The target is the purine-binding chemotaxis protein CheW from Hyphomicrobiales.

Target sequence: MAVAKHSPDRTTARAPTAEHEDKHVQYVTAWVADQLFGIPIADVRDVFIIQSMTPVPLAPPQILGLVNLRGRVVTAISLRWQLGLPEPADRQRMIAIGIESDGESYGVIVDRIGEVLNLMPDTAAPTPFHLDSRWAGMSAGVHSLDDCLLVILNVSSVLAFSNDITAR

Starting minibinder sequence: MSEKERRKEEIRKIIDKYLIIEQLLENRFGLDEENPELQELVEFMEEKKKKLLEIADNSFDPEKARELFKEVEKRYNEFMKKAQ

Predicted starting complex, target first:
């Protein structure tokens, strides 16, 4: 009589949930106006406050200026301008999410920091057809949350500058 | 690359994510405010940071490091939901 005390883990099922989380991505989320955006936390270098900037002559309008962050030069990028939104009337503190691209440092300015969401990127829905073309051009996909839409930010698109408004 | 080096790299990535959450909290609220719930969260996170650093120096246990990070992420999100 073979008395198997145990199958692996139990007779019922394997412990299935631990392996599912290996494919999740943590997103730093932040608000610009009433829209929630997400950036993979692995792509975020730092988070900081900008109180002052040096203007850049002839820069594209979304570039608010340059910041010296402890000896590092950071280009401040306005998401509000890129989305066609007015700048807030009182900007005593600008929260910036630091990213690097092609060896250069950028600070993407947001209105308010949100939660850190743990999501599967493969389950993101395509950018909706009804999304304004400016928002659609910066989207790498969307997740439906309980009470809002999370737009995953396409960092390359945000950093692709053009002085010509014909860019979508 | 050795198993030990692979474990060290996994733990380093977890610590990097923890440090970003620390910066998110610091830049949203400051760490000098007299907010009992914020102070409790800061103390909780500092306890977990010490354990993460011990893992990075001694035990090299990525699974335990992931568990600690998930606890931090959960408590941070619970606090952020209240703070809206």
């Amino acid at each position: 009589m073979a008395v198997a005390k145990h199958s692996p883990d139990r007779t019922t099922a394997r412990a299935p949930t631990a392996e599912h989380e290996d494919k999740h991505v943590q997103y730093v989320t932040a608000w610009v106006a009433d829209q929630l955006f997400g950036i993979p936390i692995a792509d975020v270098r730092d988070v900081f406050i900008i109180q002052s900037m040096t203007p850049v002559p002839l820069a594209p309008p979304q570039i608010l200026g340059l910041v010296n962050l402890r000896g590092r030069v950071v280009t401040a990028i306005s998401l509000r301008w890129q989305l066609g939104l007015p700048e807030p009337a009182d900007r005593q503190r600008m929260i910036a999410i630091g990213i690097e691209s092609d060896g250069e440092s950028y600070g993407v300015i947001v209105d308010r920091i949100g939660e850190v969401l743990n999501l599967m990127p493969d389950t993101a829905a395509p950018t909706p057809f009804h999304l304004d073309s400016r928002w659609a051009g910066m989207s790498a996909g969307v997740h439906s949350l309980d009470d809002c839409l999370l737009v995953i930010l396409n960092v390359s698109s945000v950093l692709a500058f053009s002085n010509d408004i014909t860019a979508r | 690359m050795s198993e030990k080096e692979r474990r060290k790299e996994e733990i380093r990535k977890i610590i990097d994510k923890y440090l970003i959450i620390e910066q998110l909290l610091e830049n949203r609220f400051g760490l000098d405010e007299e907010n009992p719930e914020l102070q409790e969260l800061v103390e909780f996170m500092e306890e977990k940071k010490k354990k993460l650093l011990e893992i990075a120096d001694n035990s090299f246990d990525p699974e335990k490091a992931r568990e600690l990070f998930k606890e931090v992420e959960k408590r941070y999100n619970e606090f952020m939901k209240k703070a809206q």

Nothing here was measured: every structure and every effect on binding is a computed prediction.

## Variant 1: L24->F

Applied to the starting binder, our first baseline, L24->F is predicted to be highly detrimental to binding. L24, on helix 1, rests against V28, V47 and I113, a hydrophobic patch on the target's strands. With phenylalanine, the binder cannot be placed reliably. The ring is hydrophobic too, so the likely trouble is its bulk and rigid shape.

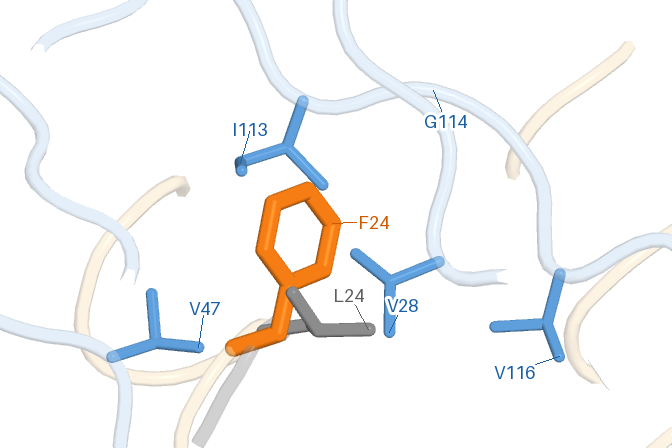
L24->F laid onto the baseline pose, with the old side chain gray, the new one orange, and target residues including V28, V47 and I113 blue. Throughout, dashed lines are the polar contacts of just the one model drawn; only those that persist from model to model count as bonds in the text.

## Variant 2: N77->H

For N77->H, on helix 3, the computed call is strongly unfavorable. The asparagine lies against target E115 and hydrogen bonds to the backbone of target V116, whereas the histidine variant has no dependable binding mode. Backbone groups cannot move much to meet a partner, and the ring may hold its polar atoms in unsuitable places.

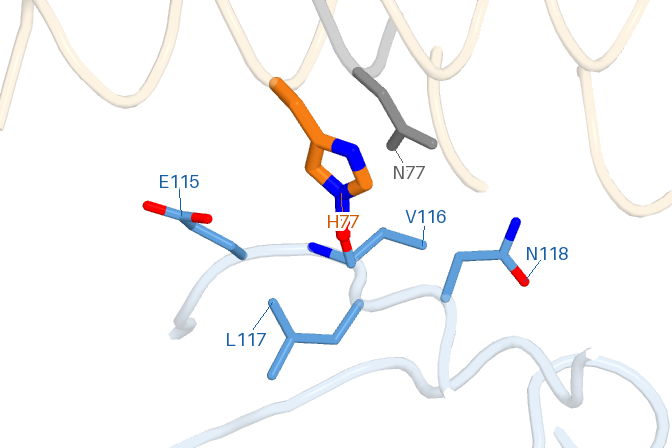
N77->H beside target E115, V116, L117 and N118.

## Variant 3: K70->Q

Next to the baseline, the K70->Q variant is predicted to bind about equally well. K70, on helix 3, forms a salt bridge with E21 in a target loop, while glutamine makes no lasting contact. The bridge apparently adds little, as is common for ion pairs exposed to water. The baseline keeps its lysine.

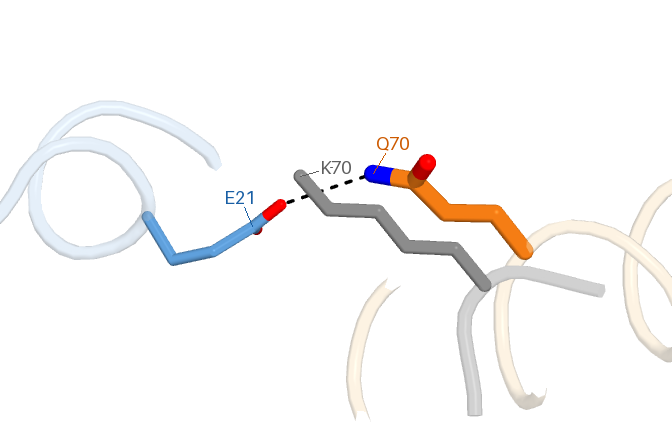
K70->Q with target E21.

## Variant 4: K81->R

In this binder, K81->R is predicted to benefit binding. The lysine, near the end of helix 3, leans on target E115; arginine keeps that contact and adds a salt bridge to it. Its longer reach and flat guanidinium group probably meet the carboxylate more easily. This variant becomes the baseline.

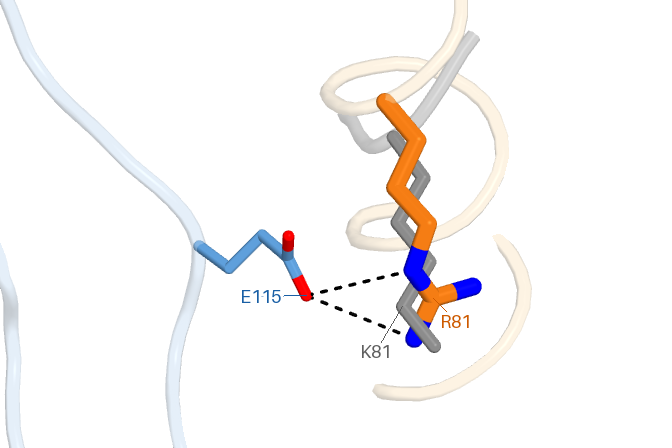
K81->R with target E115.

## Variant 5: D16->H

The prediction for D16->H is strongly unfavorable. D16, on helix 1, has no persistent contact with the target, yet replacing it leaves the complex poorly defined. The contacts do not explain this result.

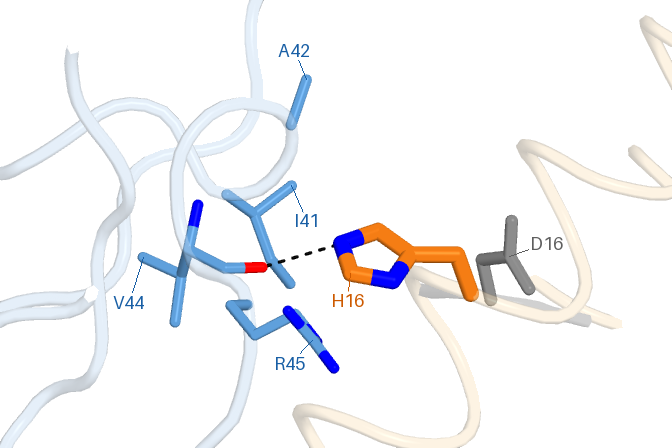
D16->H near target I41, A42, V44 and R45.

## Variant 6: I21->G

Compared with the baseline, the I21->G variant is expected to bind far worse. I21 reaches from helix 1 to target V116, and with glycine no convincing complex emerges. Glycine removes a hydrophobic side chain and also tends to loosen helices, so the damage could lie in the binder's own fold.

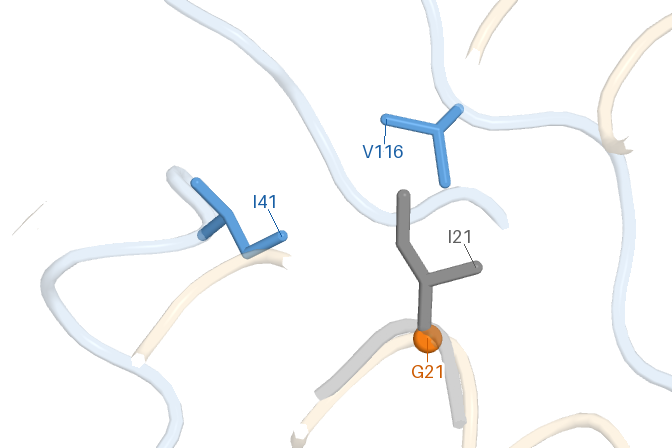
I21->G laid onto the baseline pose, with target I41 and V116.

## Variant 7: L24->A

L24->A is predicted to be detrimental to binding. Alanine loses target V28 and only grazes V47 and I113. Binder R28 picks up a hydrogen bond to the backbone of target I113, which does not make up the difference. Where phenylalanine seems too large for this patch, alanine seems to leave it underfilled.

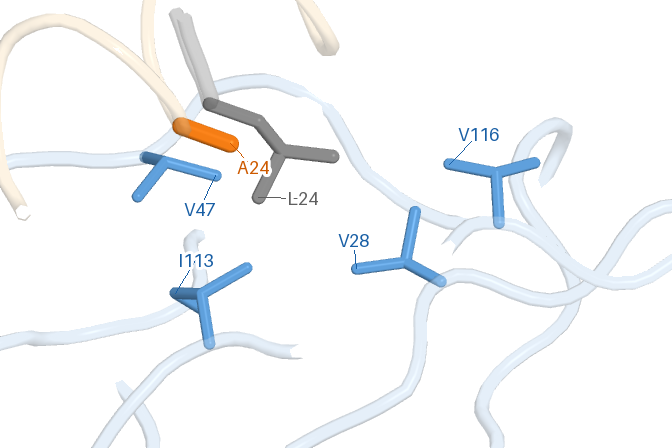
L24->A facing target V28, V47, I113 and V116.

## Variant 8: Q23->F

For Q23->F, the modelled effect on binding is very unfavorable. Q23, on helix 1, lies along target D46 and V47 and hydrogen bonds to the V47 backbone. The phenylalanine variant finds no trustworthy position on the target. Its ring cannot make that bond and may also crowd the strand.

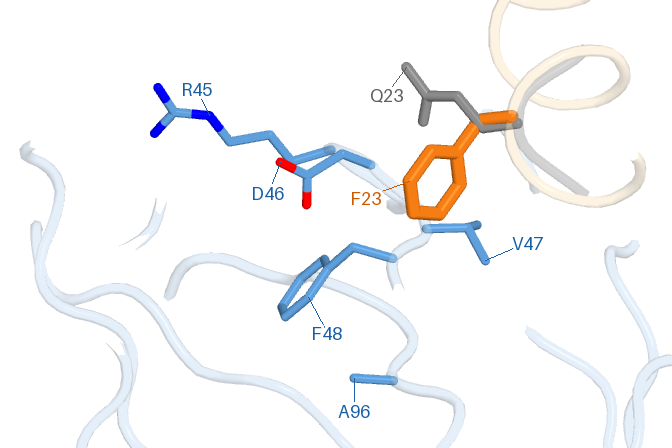
Q23->F overlaid on the baseline pose, near target R45, D46, V47 and F48.

## Variant 9: I20->M

Against the baseline, the I20->M variant is predicted to bind far worse. I20, on helix 1, sits against target I41, V44 and D46. Methionine keeps those partners and also reaches V47, while binder E73 gains a hydrogen bond to target Q26. The contacts therefore do not account for the loss, though ordering a more flexible side chain may carry a cost.

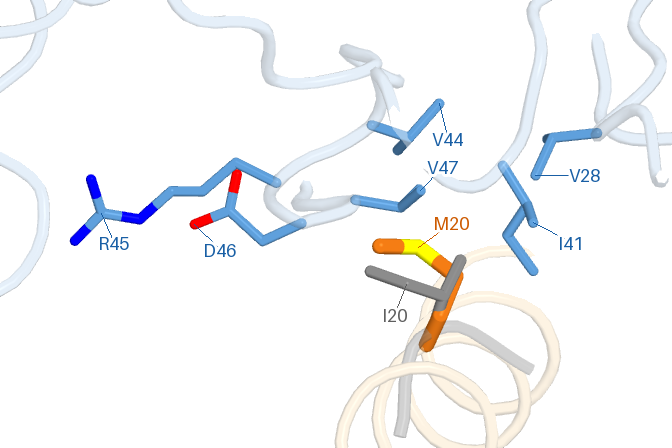
I20->M among target I41, V44, D46 and V47.

## Variant 10: L24->H

Introducing L24->H is predicted to harm binding severely. Leucine's fit against target V28, V47 and I113 gives way to an uncertain placement of the whole binder. Histidine brings a rigid, polar ring, which probably suits this nonpolar patch in neither shape nor chemistry.

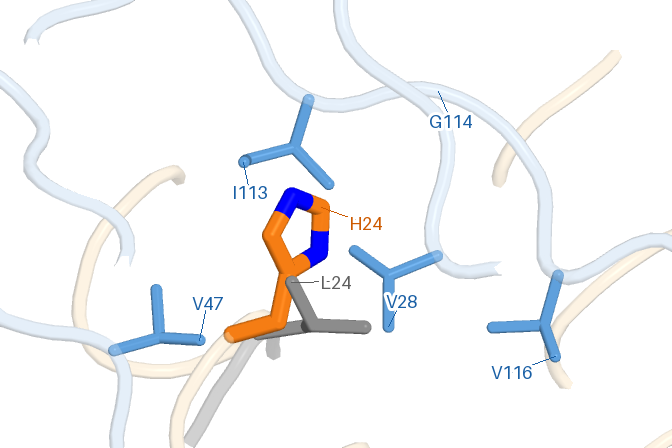
L24->H laid onto the baseline pose, facing target V28, V47 and I113.

## Variant 11: R81->S

The computed verdict on R81->S is unfavorable. Serine only brushes target E115, and the salt bridge is gone. Taken with the lysine comparison, this suggests that the position rewards both positive charge and the reach to deliver it.

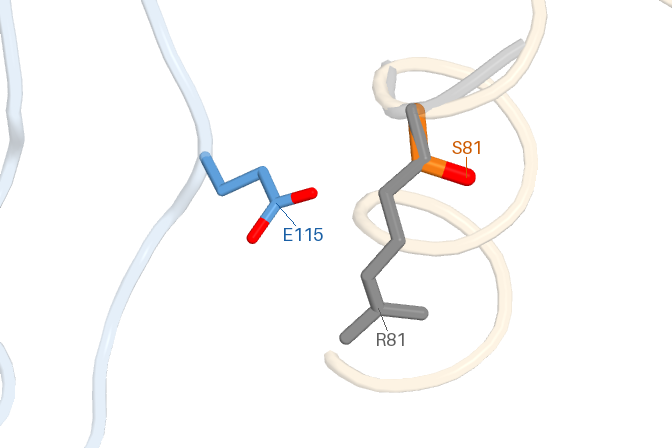
R81->S with target E115.

## Variant 12: Q23->L

Relative to the baseline, the Q23->L variant is expected to bind much worse. Leucine still touches target D46 but loses both the packing and the backbone hydrogen bond at V47. A new bond from binder R28 to the target I113 backbone does not rescue it. Since leucine is close to glutamine in size, the missing amide looks like the problem it shares with phenylalanine.

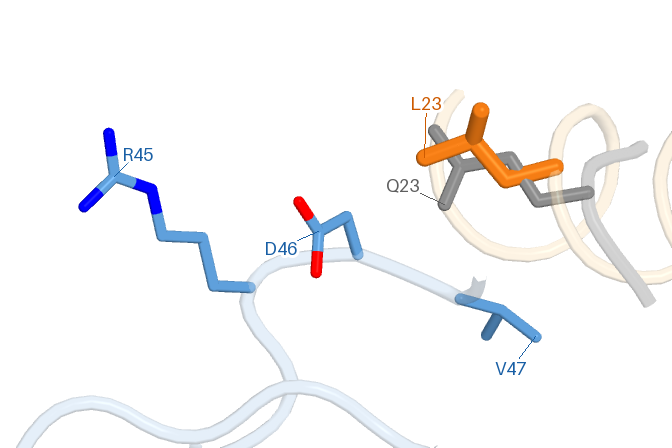
Q23->L beside target R45, D46 and V47.

## Variant 13: R66->A

Applied to the baseline, R66->A is predicted to be roughly neutral for binding. Neither side chain at this helix 3 position holds on to the target. Elsewhere, binder R28 gains a hydrogen bond to the target I113 backbone, and binder Q23 loses its packing against target V47, with little net effect. The change is not carried forward.

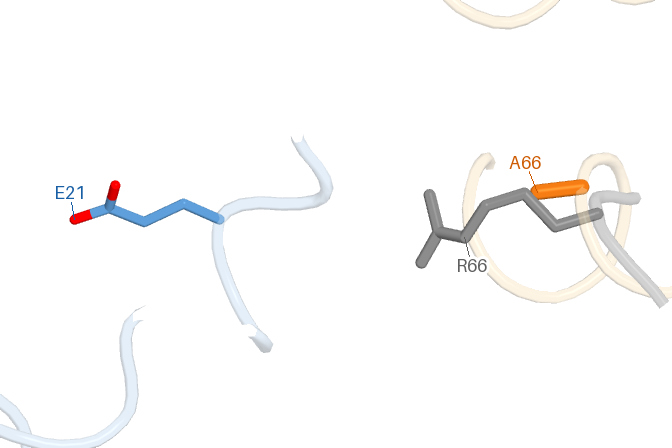
R66->A with target E21.

## Variant 14: L24->F

Evaluated on the baseline that now carries R81, L24->F draws a strongly unfavorable prediction. Once again, replacing the leucine that covers target V28, V47 and I113 leaves no reliable complex. The salt bridge on helix 3 apparently cannot offset a poor fit on helix 1.

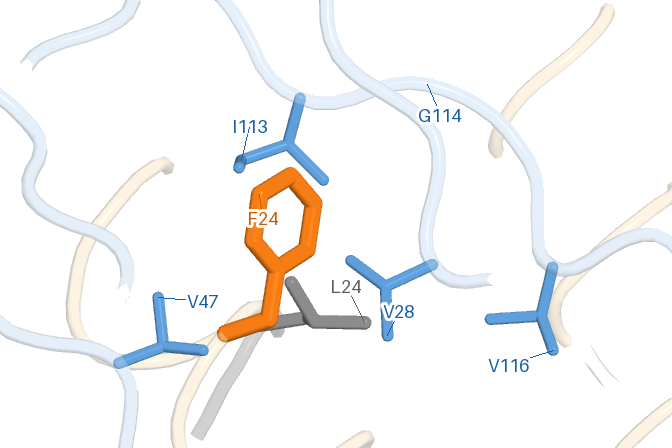
L24->F overlaid on the baseline pose, with target V28, V47, I113, G114 and V116.

## Variant 15: N77->F

Next to the baseline, the N77->F variant is modelled as binding far worse. Asparagine's contact with target E115 and its bond to the V116 backbone give way to an unresolved binding mode. Phenylalanine has no polar group to offer, and together with histidine it suggests that this spot calls for a compact amide.

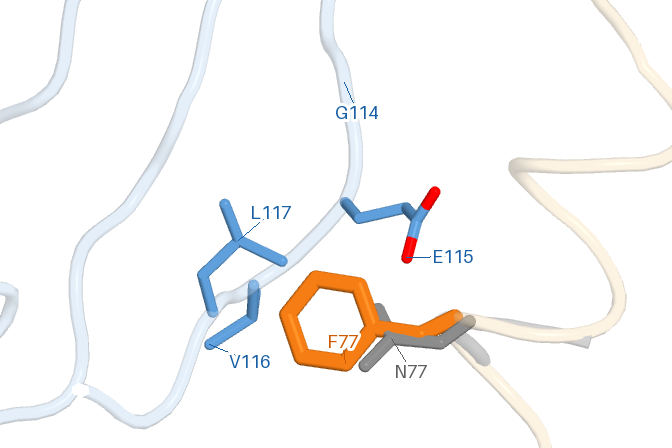
N77->F laid onto the baseline pose, along target G114, E115, V116 and L117.

## Variant 16: L24->N

In this binder, L24->N is predicted to be very damaging to binding. With asparagine in place of the leucine facing target V28, V47 and I113, the binder has no well-supported position. The two side chains are similar in shape, so polarity is the likely cause: an amide would shed water here with little to bond to in return.

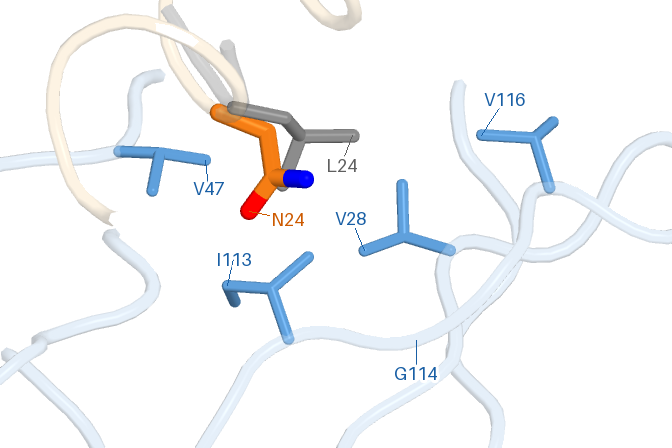
L24->N overlaid on the baseline pose, facing target V28, V47 and I113.

## Variant 17: E73->V

For E73->V, the computed call is favorable. Both glutamate and valine at this helix 3 position rest against target V116, and the only shift in contacts is that binder I21 no longer touches that residue. Plausibly, a small hydrophobic side chain is a better neighbor for V116 than a carboxylate that prefers water. The result also hints that I21->G costs more than its V116 contact. This variant becomes the baseline.

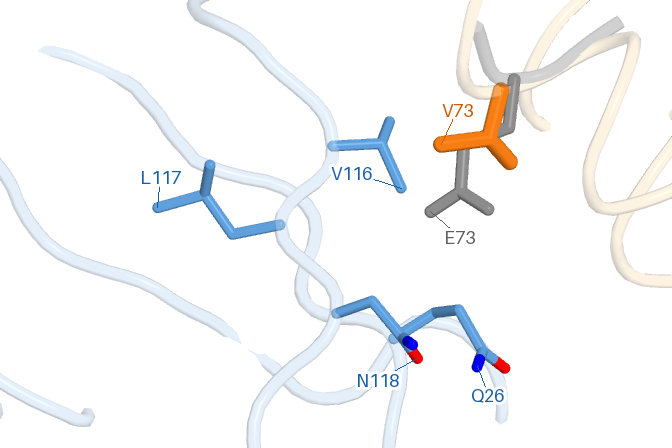
E73->V near target Q26, V116, L117 and N118.

## The final design

The best design carries K81->R and E73->V. It is predicted to bind far better than the starting binder, and its interface is modelled with confidence.

Final sequence: MSEKERRKEEIRKIIDKYLIIEQLLENRFGLDEENPELQELVEFMEEKKKKLLEIADNSFDPEKARELFKEVVKRYNEFMRKAQ

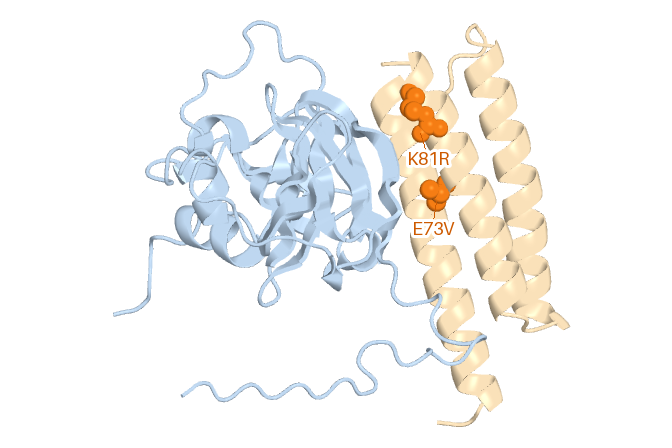
The final complex, with the target pale blue, the binder pale orange, and the side chains changed by E73->V and K81->R as orange spheres.

## What this target wants

The predictions favor two helices laid against the target's strands, combining closely fitted aliphatic side chains with hydrogen bonds to the target backbone. On helix 1, they favor leucine at 24 for target V28, V47 and I113, isoleucine at 20 for target I41, V44 and D46, and glutamine at 23 for the target V47 backbone. On helix 3, they favor valine at 73 against target V116, asparagine at 77 for that residue's backbone, and arginine at 81 to pair with target E115.

The modelled interface also includes binder N27 and Y76, bonded to the backbones of target V47 and G114 respectively, along with binder K17, R28, F69 and M80. None of these is varied, so their importance is untested. Binder positions 66 and 70 tolerate the changes tried.

The predictions argue against rings, polar groups or a very small side chain at binder position 24, methionine at 20, hydrophobic or aromatic replacements for the amides at 23 and 77, and a short neutral residue at 81. They also disfavor glycine at 21 and histidine at 16, so a position with no steady target contact in the final model is not necessarily free to change.